Editing a nanobody against a LexA family protein

The target was a LexA family protein, or possibly one domain of it: MGHHKVDYLTDIQERVLACIREHIAEDGEAPTVAEISVGVGRSVGAVHYQLRELEAKHAIALEPRRARGIRLT

The starting nanobody, numbered sequentially like the target, was: QVQLVESGGGLVQAGGSLRLSCAASGRTSSINAMGWFRQAPGKERDIVAAILLSNGYAYYADSVKGRFTISRDNAKNTVYLQMNSLKPEDTAVYYCNAMTELGSAYDYTESWGQGTQVTVSS

Computed backbone of the complex, before any changes:
């Protein structure tokens, strides 16, 4: 029941998620990690870490063999 | 598989300008973005600016916005950082970074240059 929250998202995780939503809304497809990196101002390694955390928190799904394979849940 | 060589660092007085270059070689066709990070002694490495190679969209840290400009020359696989109105707090080692997606949403690599020192004296 009450969930634990997706509101455990850190500020950077919320910014990454917002970046993904905005890119899909504007361009019709998910951003690449490099596009997120430039959009939120973090290294690609830092963005990759945050994407794995967001996936673990069920905020996104990552398709393992597809470019632009970030999906919103 | 990507090598990055920075140049253009040095010593400059406050208010002065420098232009950094970062030339990429190797498997450059897979690079999606390039950027500059800096690290002062005792601090973490922080982003300064980054640019998407496909369309030129750029990010700037708030501390450099209006003073620094990142640009690209895709034919030369090179990015530049024009640094104007330099301040002593800009003193750091500046590292070039290249960001590559390897075919999946979370299978990424990045490459780093060796760094170039920028020292701004008061």
């Amino acid at each position: 029941m009450g969930h634990h929250k997706v509101d455990y998202l850190t500020d950077i995780q919320e910014r990454v998620l917002a970046c993904i939503r905005e890119h899909i809304a504007e361009d019709g497809e998910a951003p690449t990690v490099a596009e997120i990196s430039v959009g939120v101002g973090r290294s690609v390694g830092a963005v990759h870490y945050q994407l794995r955390e967001l996936e673990a928190k069920h905020a996104i799904a990552l398709e393992p063999r597809r470019a632009r394979g970030i999906r919103l849940t | 598989q990507v090598q990055l060589v920075e140049s253009g660092g040095g010593l400059v007085q406050a208010g002065g300008s420098l232009r950094l270059s970062c030339a990429a070689s190797g498997r450059t066709s897979s690079i999606n973005a390039m950027g500059w990070f800096r690290q002062a002694p005792g601090k973490e490495r922080d982003i300064v600016a980054a640019i998407l190679l496909s369309n030129g969209y750029a990010y700037y840290a708030d501390s450099v916005k209006g003073r620094f400009t990142i640009s690209r020359d895709n034919a030369k696989n090179t990015v530049y950082l024009q640094m104007n109105s330099l301040k002593p707090e800009d003193t750091a080692v500046y590292y070039c970074n290249a960001m590559t997606e390897l075919g999946s949403a979370y299978d990424y690599t990045e490459s780093w240059g060796q760094g170039t020192q920028v020292t701004v004296s008061s």

All structures and changes in binding described here were computed, and none was checked by measurement.

The first round edited the nanobody's Ala50 to Tyr in CDR2 and Ser104 to Tyr in CDR3, and recognition of the target was predicted to deteriorate. Tyr50 touched only the target's Val38, as alanine had. Tyr104 lay against target residues Pro64, Arg65 and Arg66 but lost serine's hydrogen bond to the Pro64 backbone, which the extra bulk may not have repaid. The starting design remained the current lead.

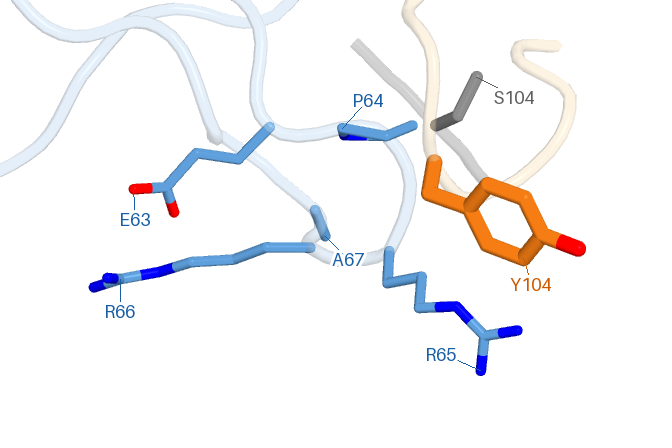
Ser104 to Tyr beside target residues Glu63 to Ala67, with the old side chain gray, the new one orange and the target blue. Here and below, any dashes link polar atoms that lie close in one sampled model; the text counts only contacts that most of the models share.

With Asn32 edited to Glu in CDR1 and Ser104 to Asp, the current lead was far outperformed as a predicted binder. Glu32 kept the contact with the target's Ala34 and added a hydrogen bond to its Thr32, despite the like charge of nearby Glu35. Asp104 bonded to the backbone of the target's Arg65, and its negative charge plausibly suited a loop carrying two arginines. Both edits were carried forward.

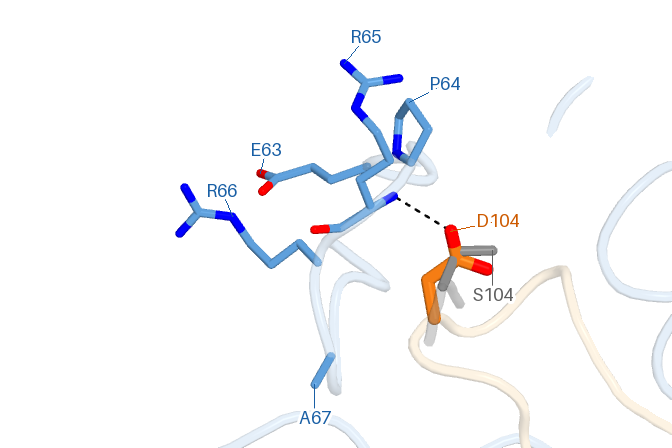
Ser104 to Asp beside the target's Pro64, Arg65 and Arg66.

Predicted binding by the Glu101 to Ala, Glu110 to Asp variant surpassed that of the current lead. In CDR3, Ala101 gave up glutamate's contacts with the target's Thr32 and Val33. The shorter Asp110, however, hydrogen-bonded to the backbone of target residues Val44 and Gly45. These begin a helix, where exposed backbone NH groups typically welcome a carboxylate. This variant became the current lead.

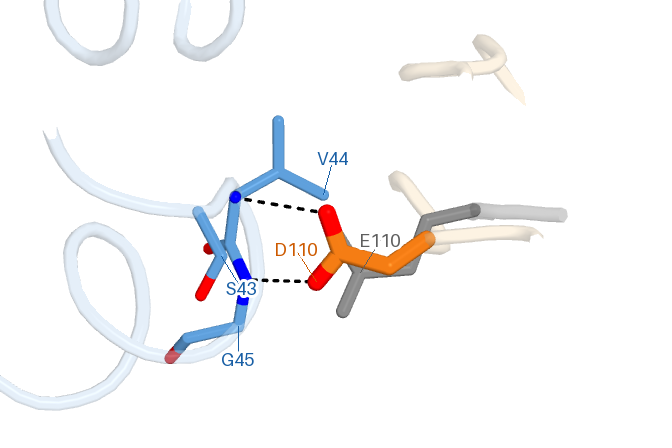
Glu110 to Asp beside the target's Ser43, Val44 and Gly45.

For Leu52 to Arg in CDR2 with Tyr108 to Leu in CDR3, computed binding strength shrank sharply. Arg52 touched the target's Glu35 and Val38, just as leucine had. Leu108 left the tyrosine's nonpolar site on the target's Val33, Ala34 and Val44 for His48, and the nanobody shifted, suggesting that the ring had helped to seat it. Neither edit was kept.

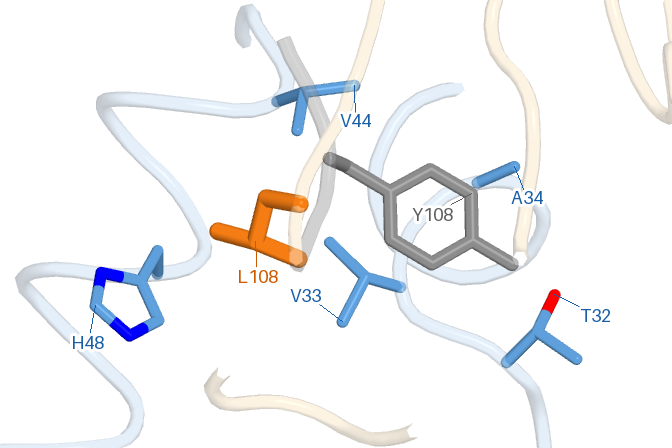
Tyr108 to Leu among the target's Val33, Ala34, Val44 and His48.

When Glu32 was edited to Trp and Met99 to Leu, predicted recognition deteriorated greatly. Glu32 had bonded to the target's Thr32, while Met99 in CDR3 had rested on its Ser37 and Val44. The variant could not be placed reliably on the target, so no new contacts explained the loss, and it was dropped.

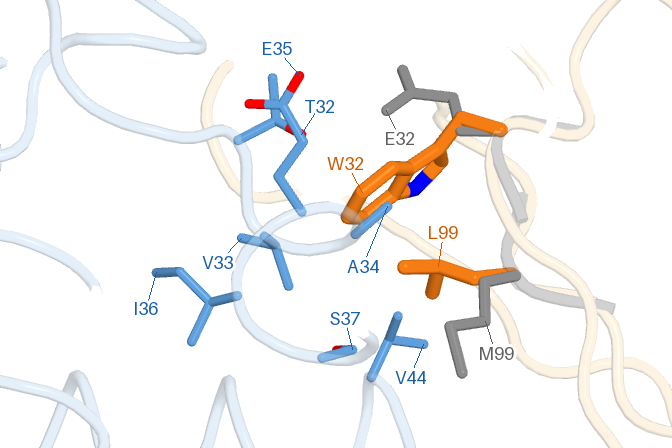
Met99 to Leu and Glu32 to Trp, laid onto the earlier pose, near the target's Thr32, Ala34, Ser37 and Val44.

After the CDR2 edits Tyr57 to Thr and Tyr59 to Leu, the current lead was roughly matched in predicted binding. Thr57 only grazed the target's Val38, but Leu59 preserved the packing on Val38, Val40 and Gly41 and added Gly39. This small nonpolar patch apparently did not require aromatic rings. The current lead stayed.

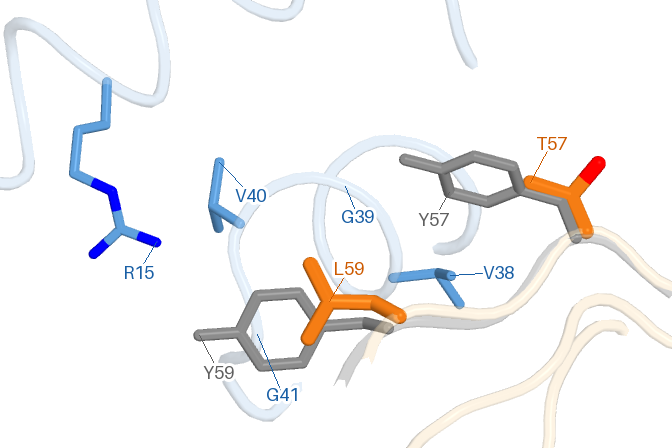
Tyr59 to Leu and Tyr57 to Thr near target residues Val38 to Gly41.

Modelled binding by the CDR3 variant with Ala105 to Gly, Tyr106 to Trp and Asp110 to Lys trailed far behind the current lead's. Gly105 lost alanine's packing on the target's Arg65 and Arg66. Trp106 reached the target's His48 and Leu51 but lost tyrosine's backbone bonds to Glu63, Arg66 and Gly69. Lys110 forfeited the bonds at the helix start, where a positive charge is generally unfavorable. All three were discarded.

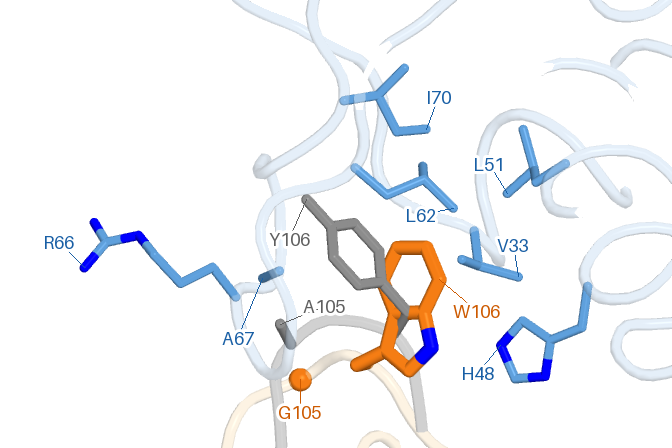
Tyr106 to Trp and Ala105 to Gly near the target's His48, Leu51, Leu62 and Arg66.

For Ala50 to Leu, Tyr59 to Thr and Asp110 to Trp, expected binding strength fell steeply. Leu50 gained the target's Gly41, but the short Thr59 retained only Val38. Trp110 touched the target's Val44 without making aspartate's hydrogen bonds, and the framework's Phe37 lost the target's Ser43. Packing seemed a poor substitute for those bonds, and the current lead was retained.

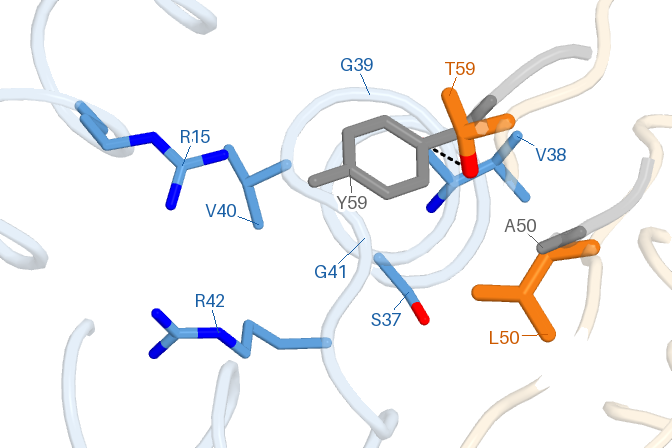
Tyr59 to Thr and Ala50 to Leu beside the target's Val38, Val40 and Gly41.

With Tyr59 edited to Phe, Tyr108 to Arg and Thr109 to Ile, recognition was predicted to worsen. Phe59 kept all of tyrosine's partners, and position 109 had scarcely touched the target anyway. Arg108 traded the target's Val33, Ala34 and Val44 for His48 as the pose moved, making it the likeliest cause. The edits were set aside.

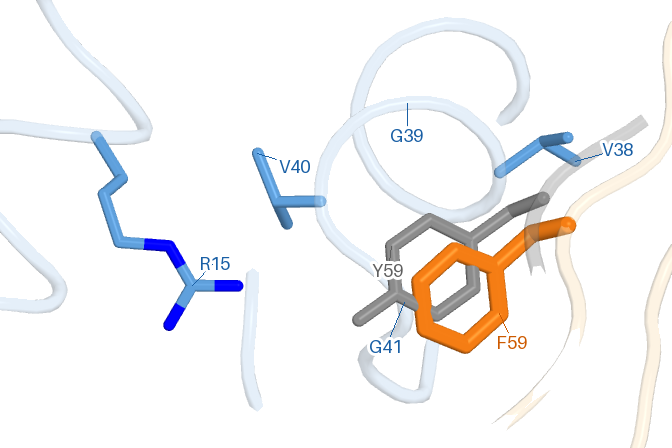
Tyr59 to Phe beside the target's Val38, Val40 and Gly41.

Once Tyr108 was edited to Trp and Asp110 to Gly, the current lead was by far the better predicted binder, and it stayed. Trp108 merely brushed the target's Ser37 and Arg42, and Gly110 made no lasting contact. The nanobody shifted, and its Glu32 lost the bond to the target's Thr32. Two neighboring anchors appeared to have gone together.

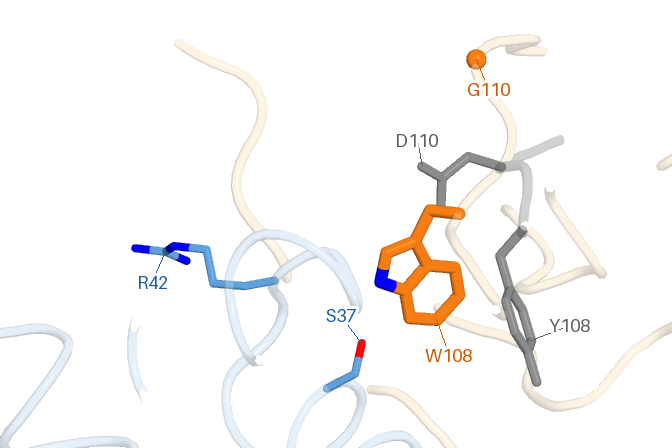
Tyr108 to Trp and Asp110 to Gly near the target's Ser37 and Arg42, with the old binder laid onto the new pose.

Computed binding by the Tyr106 to Gly, Tyr108 to His variant trailed that of the current lead. Gly106 bonded to the target's His48 through its backbone but had no side chain to cover Val33 and Leu62. His108 kept the target's Val44 but moved from Val33 and Ala34 to Gly45 and His48, and the pose changed. Lost nonpolar packing probably mattered, and neither edit was kept.

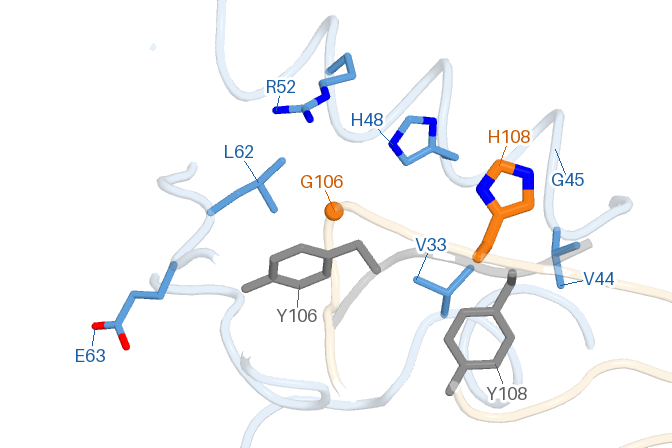
Tyr106 to Gly and Tyr108 to His near the target's Val33, Val44, His48 and Leu62.

For Tyr106 to Phe with Tyr108 to Phe, predicted binding strength persisted at about the same level. Phe108 held the tyrosine's site on the target's Val33, Ala34 and Val44. Phe106 settled among the target's Val33, Leu51, Leu62 and Ile70, with backbone bonds to Pro64 and Arg66. The rings thus seemed more important than their hydroxyls. The current lead was unchanged.

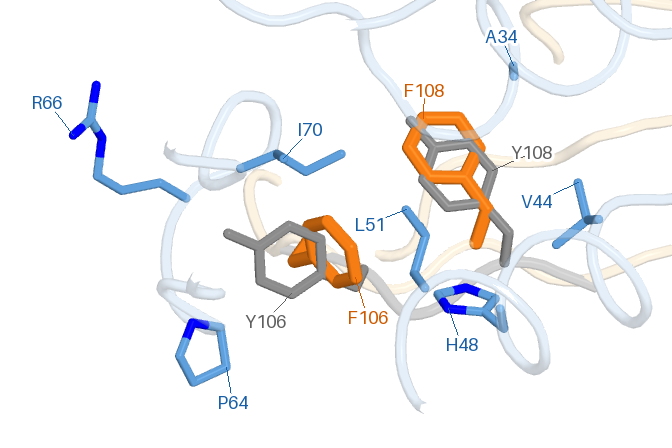
Tyr106 to Phe and Tyr108 to Phe near the target's Ala34, Val44, Leu51 and Ile70.

When Glu32 was edited to Phe and Tyr106 to His, modelled recognition deteriorated markedly. Phe32 could not reproduce the hydrogen bond to the target's Thr32 and hardly reached Ala34. The smaller, more polar His106 touched only the target's Pro64, abandoning Val33, Leu62 and the backbone bonds. Either loss could have contributed, and both edits were dropped.

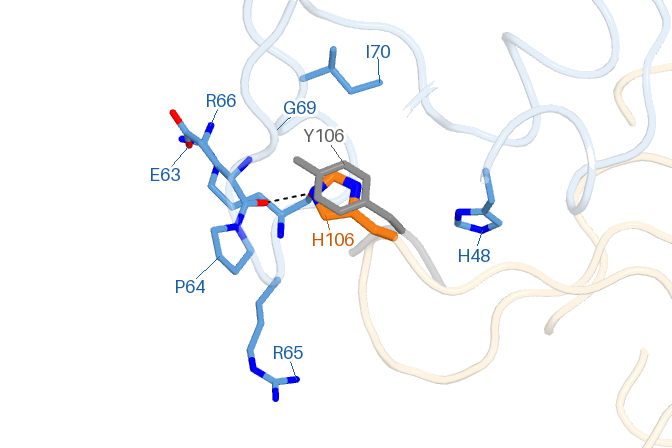
Tyr106 to His near the target's Glu63, Pro64, Arg66 and Gly69.

With the CDR3 edits Leu102 to Glu, Gly103 to Ser and Ala105 to Val, the current lead was outperformed in predicted binding. Glu102 only skimmed the target's Ala67, but Ser103 formed backbone-to-backbone bonds with Arg66 and Ala67, where glycine had made no stable contact. Val105 moved from alanine's place on the target's arginines into the hydrophobic site of Val33, Leu62 and Ile70. The nanobody's Tyr106 now lay against the target's His48, Leu51 and Arg52 and bonded to Glu55. The rearranged loop plausibly fitted better, and all three edits were carried forward.

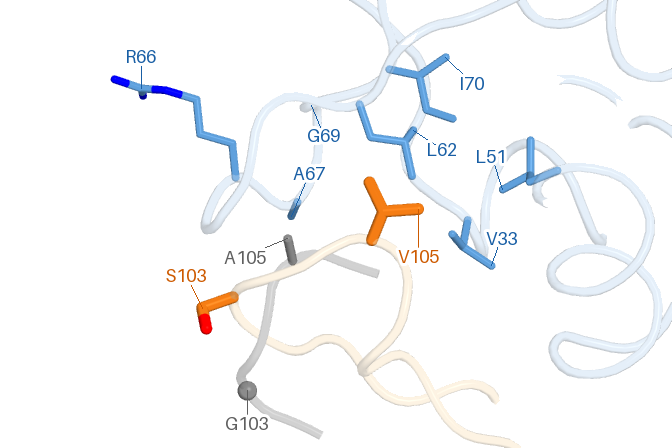
Ala105 to Val and Gly103 to Ser near the target's Val33, Leu62, Arg66, Ala67 and Ile70.

Predicted binding by the Tyr59 to Arg, Thr109 to Ser variant fell short of the current lead's. Arg59 gained a bond to the backbone of the target's Gly39 but lost Gly41 and approached the target's Arg15, which probably repelled it. Position 109 remained marginal, while the nanobody's Tyr108 slid off the target's Val33 and Ala34. The edits were not kept.

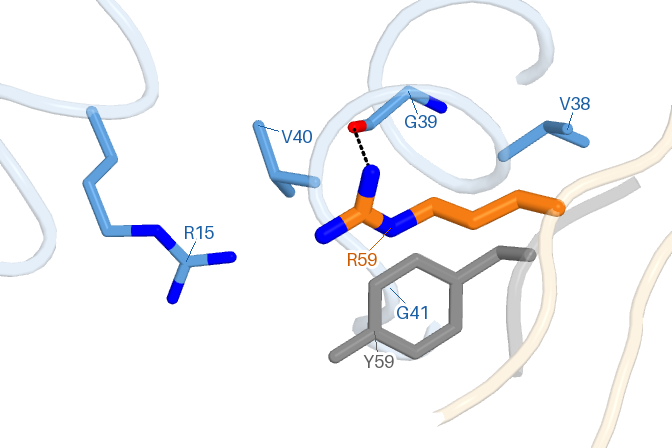
Tyr59 to Arg near the target's Arg15 and Val38 to Gly41.

For Glu102 to Met with Tyr108 to Leu, expected binding strength shrank. Met102 stayed as peripheral as glutamate. Leu108 again touched only the target's His48, giving up Thr32, Val33, Ala34 and Ala67, and the nanobody's Asp110 lost both backbone bonds. The ring may therefore have supported its neighbor too. The current lead stood.

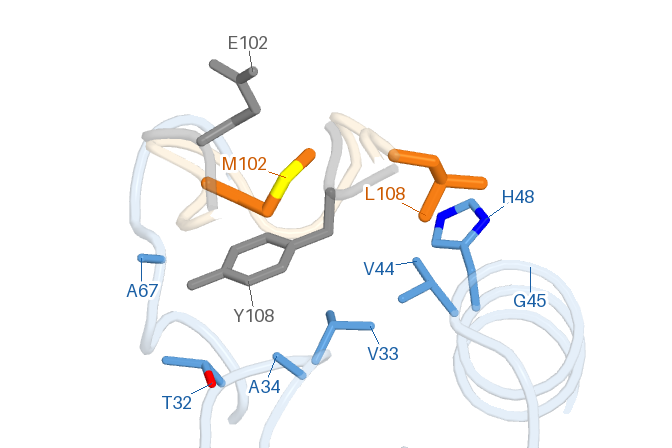
Tyr108 to Leu and Glu102 to Met near the target's Val33, Ala34, His48 and Ala67.

The best design overall combined Asn32 to Glu, Glu101 to Ala, Leu102 to Glu, Gly103 to Ser, Ser104 to Asp, Ala105 to Val and Glu110 to Asp. It was predicted to bind far better than the start, with a confidently modelled interface: QVQLVESGGGLVQAGGSLRLSCAASGRTSSIEAMGWFRQAPGKERDIVAAILLSNGYAYYADSVKGRFTISRDNAKNTVYLQMNSLKPEDTAVYYCNAMTAESDVYDYTDSWGQGTQVTVSS

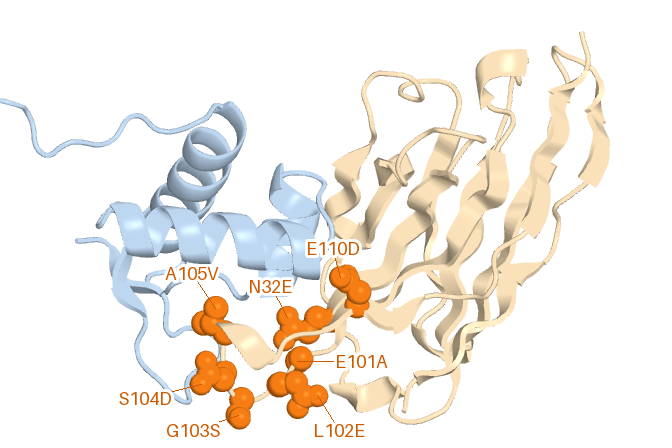
The final complex, with the target pale blue, the nanobody pale orange and the side chains that differ from the start as orange spheres.

Because edits always came in groups, individual preferences remained inferences. The predictions favored an interface carried mainly by CDR3, with Asp110 at the target helix beginning at Val44, and Ser103 and Asp104 bonding to the backbone of the target's Arg65 to Ala67. They favored Val105 in the hydrophobic site by the target's Leu62 and Ile70, and six-membered aromatic rings at binder positions 106 and 108. Outside CDR3, they favored Glu32 bonding to the target's Thr32 and a sizeable, uncharged residue at 59 covering the target's Val38 to Gly41. They disfavored bulky aromatics at binder position 32, positive charge at 59 or 110, removing the carboxylate at 110, and anything tried other than Tyr or Phe at 106 and 108.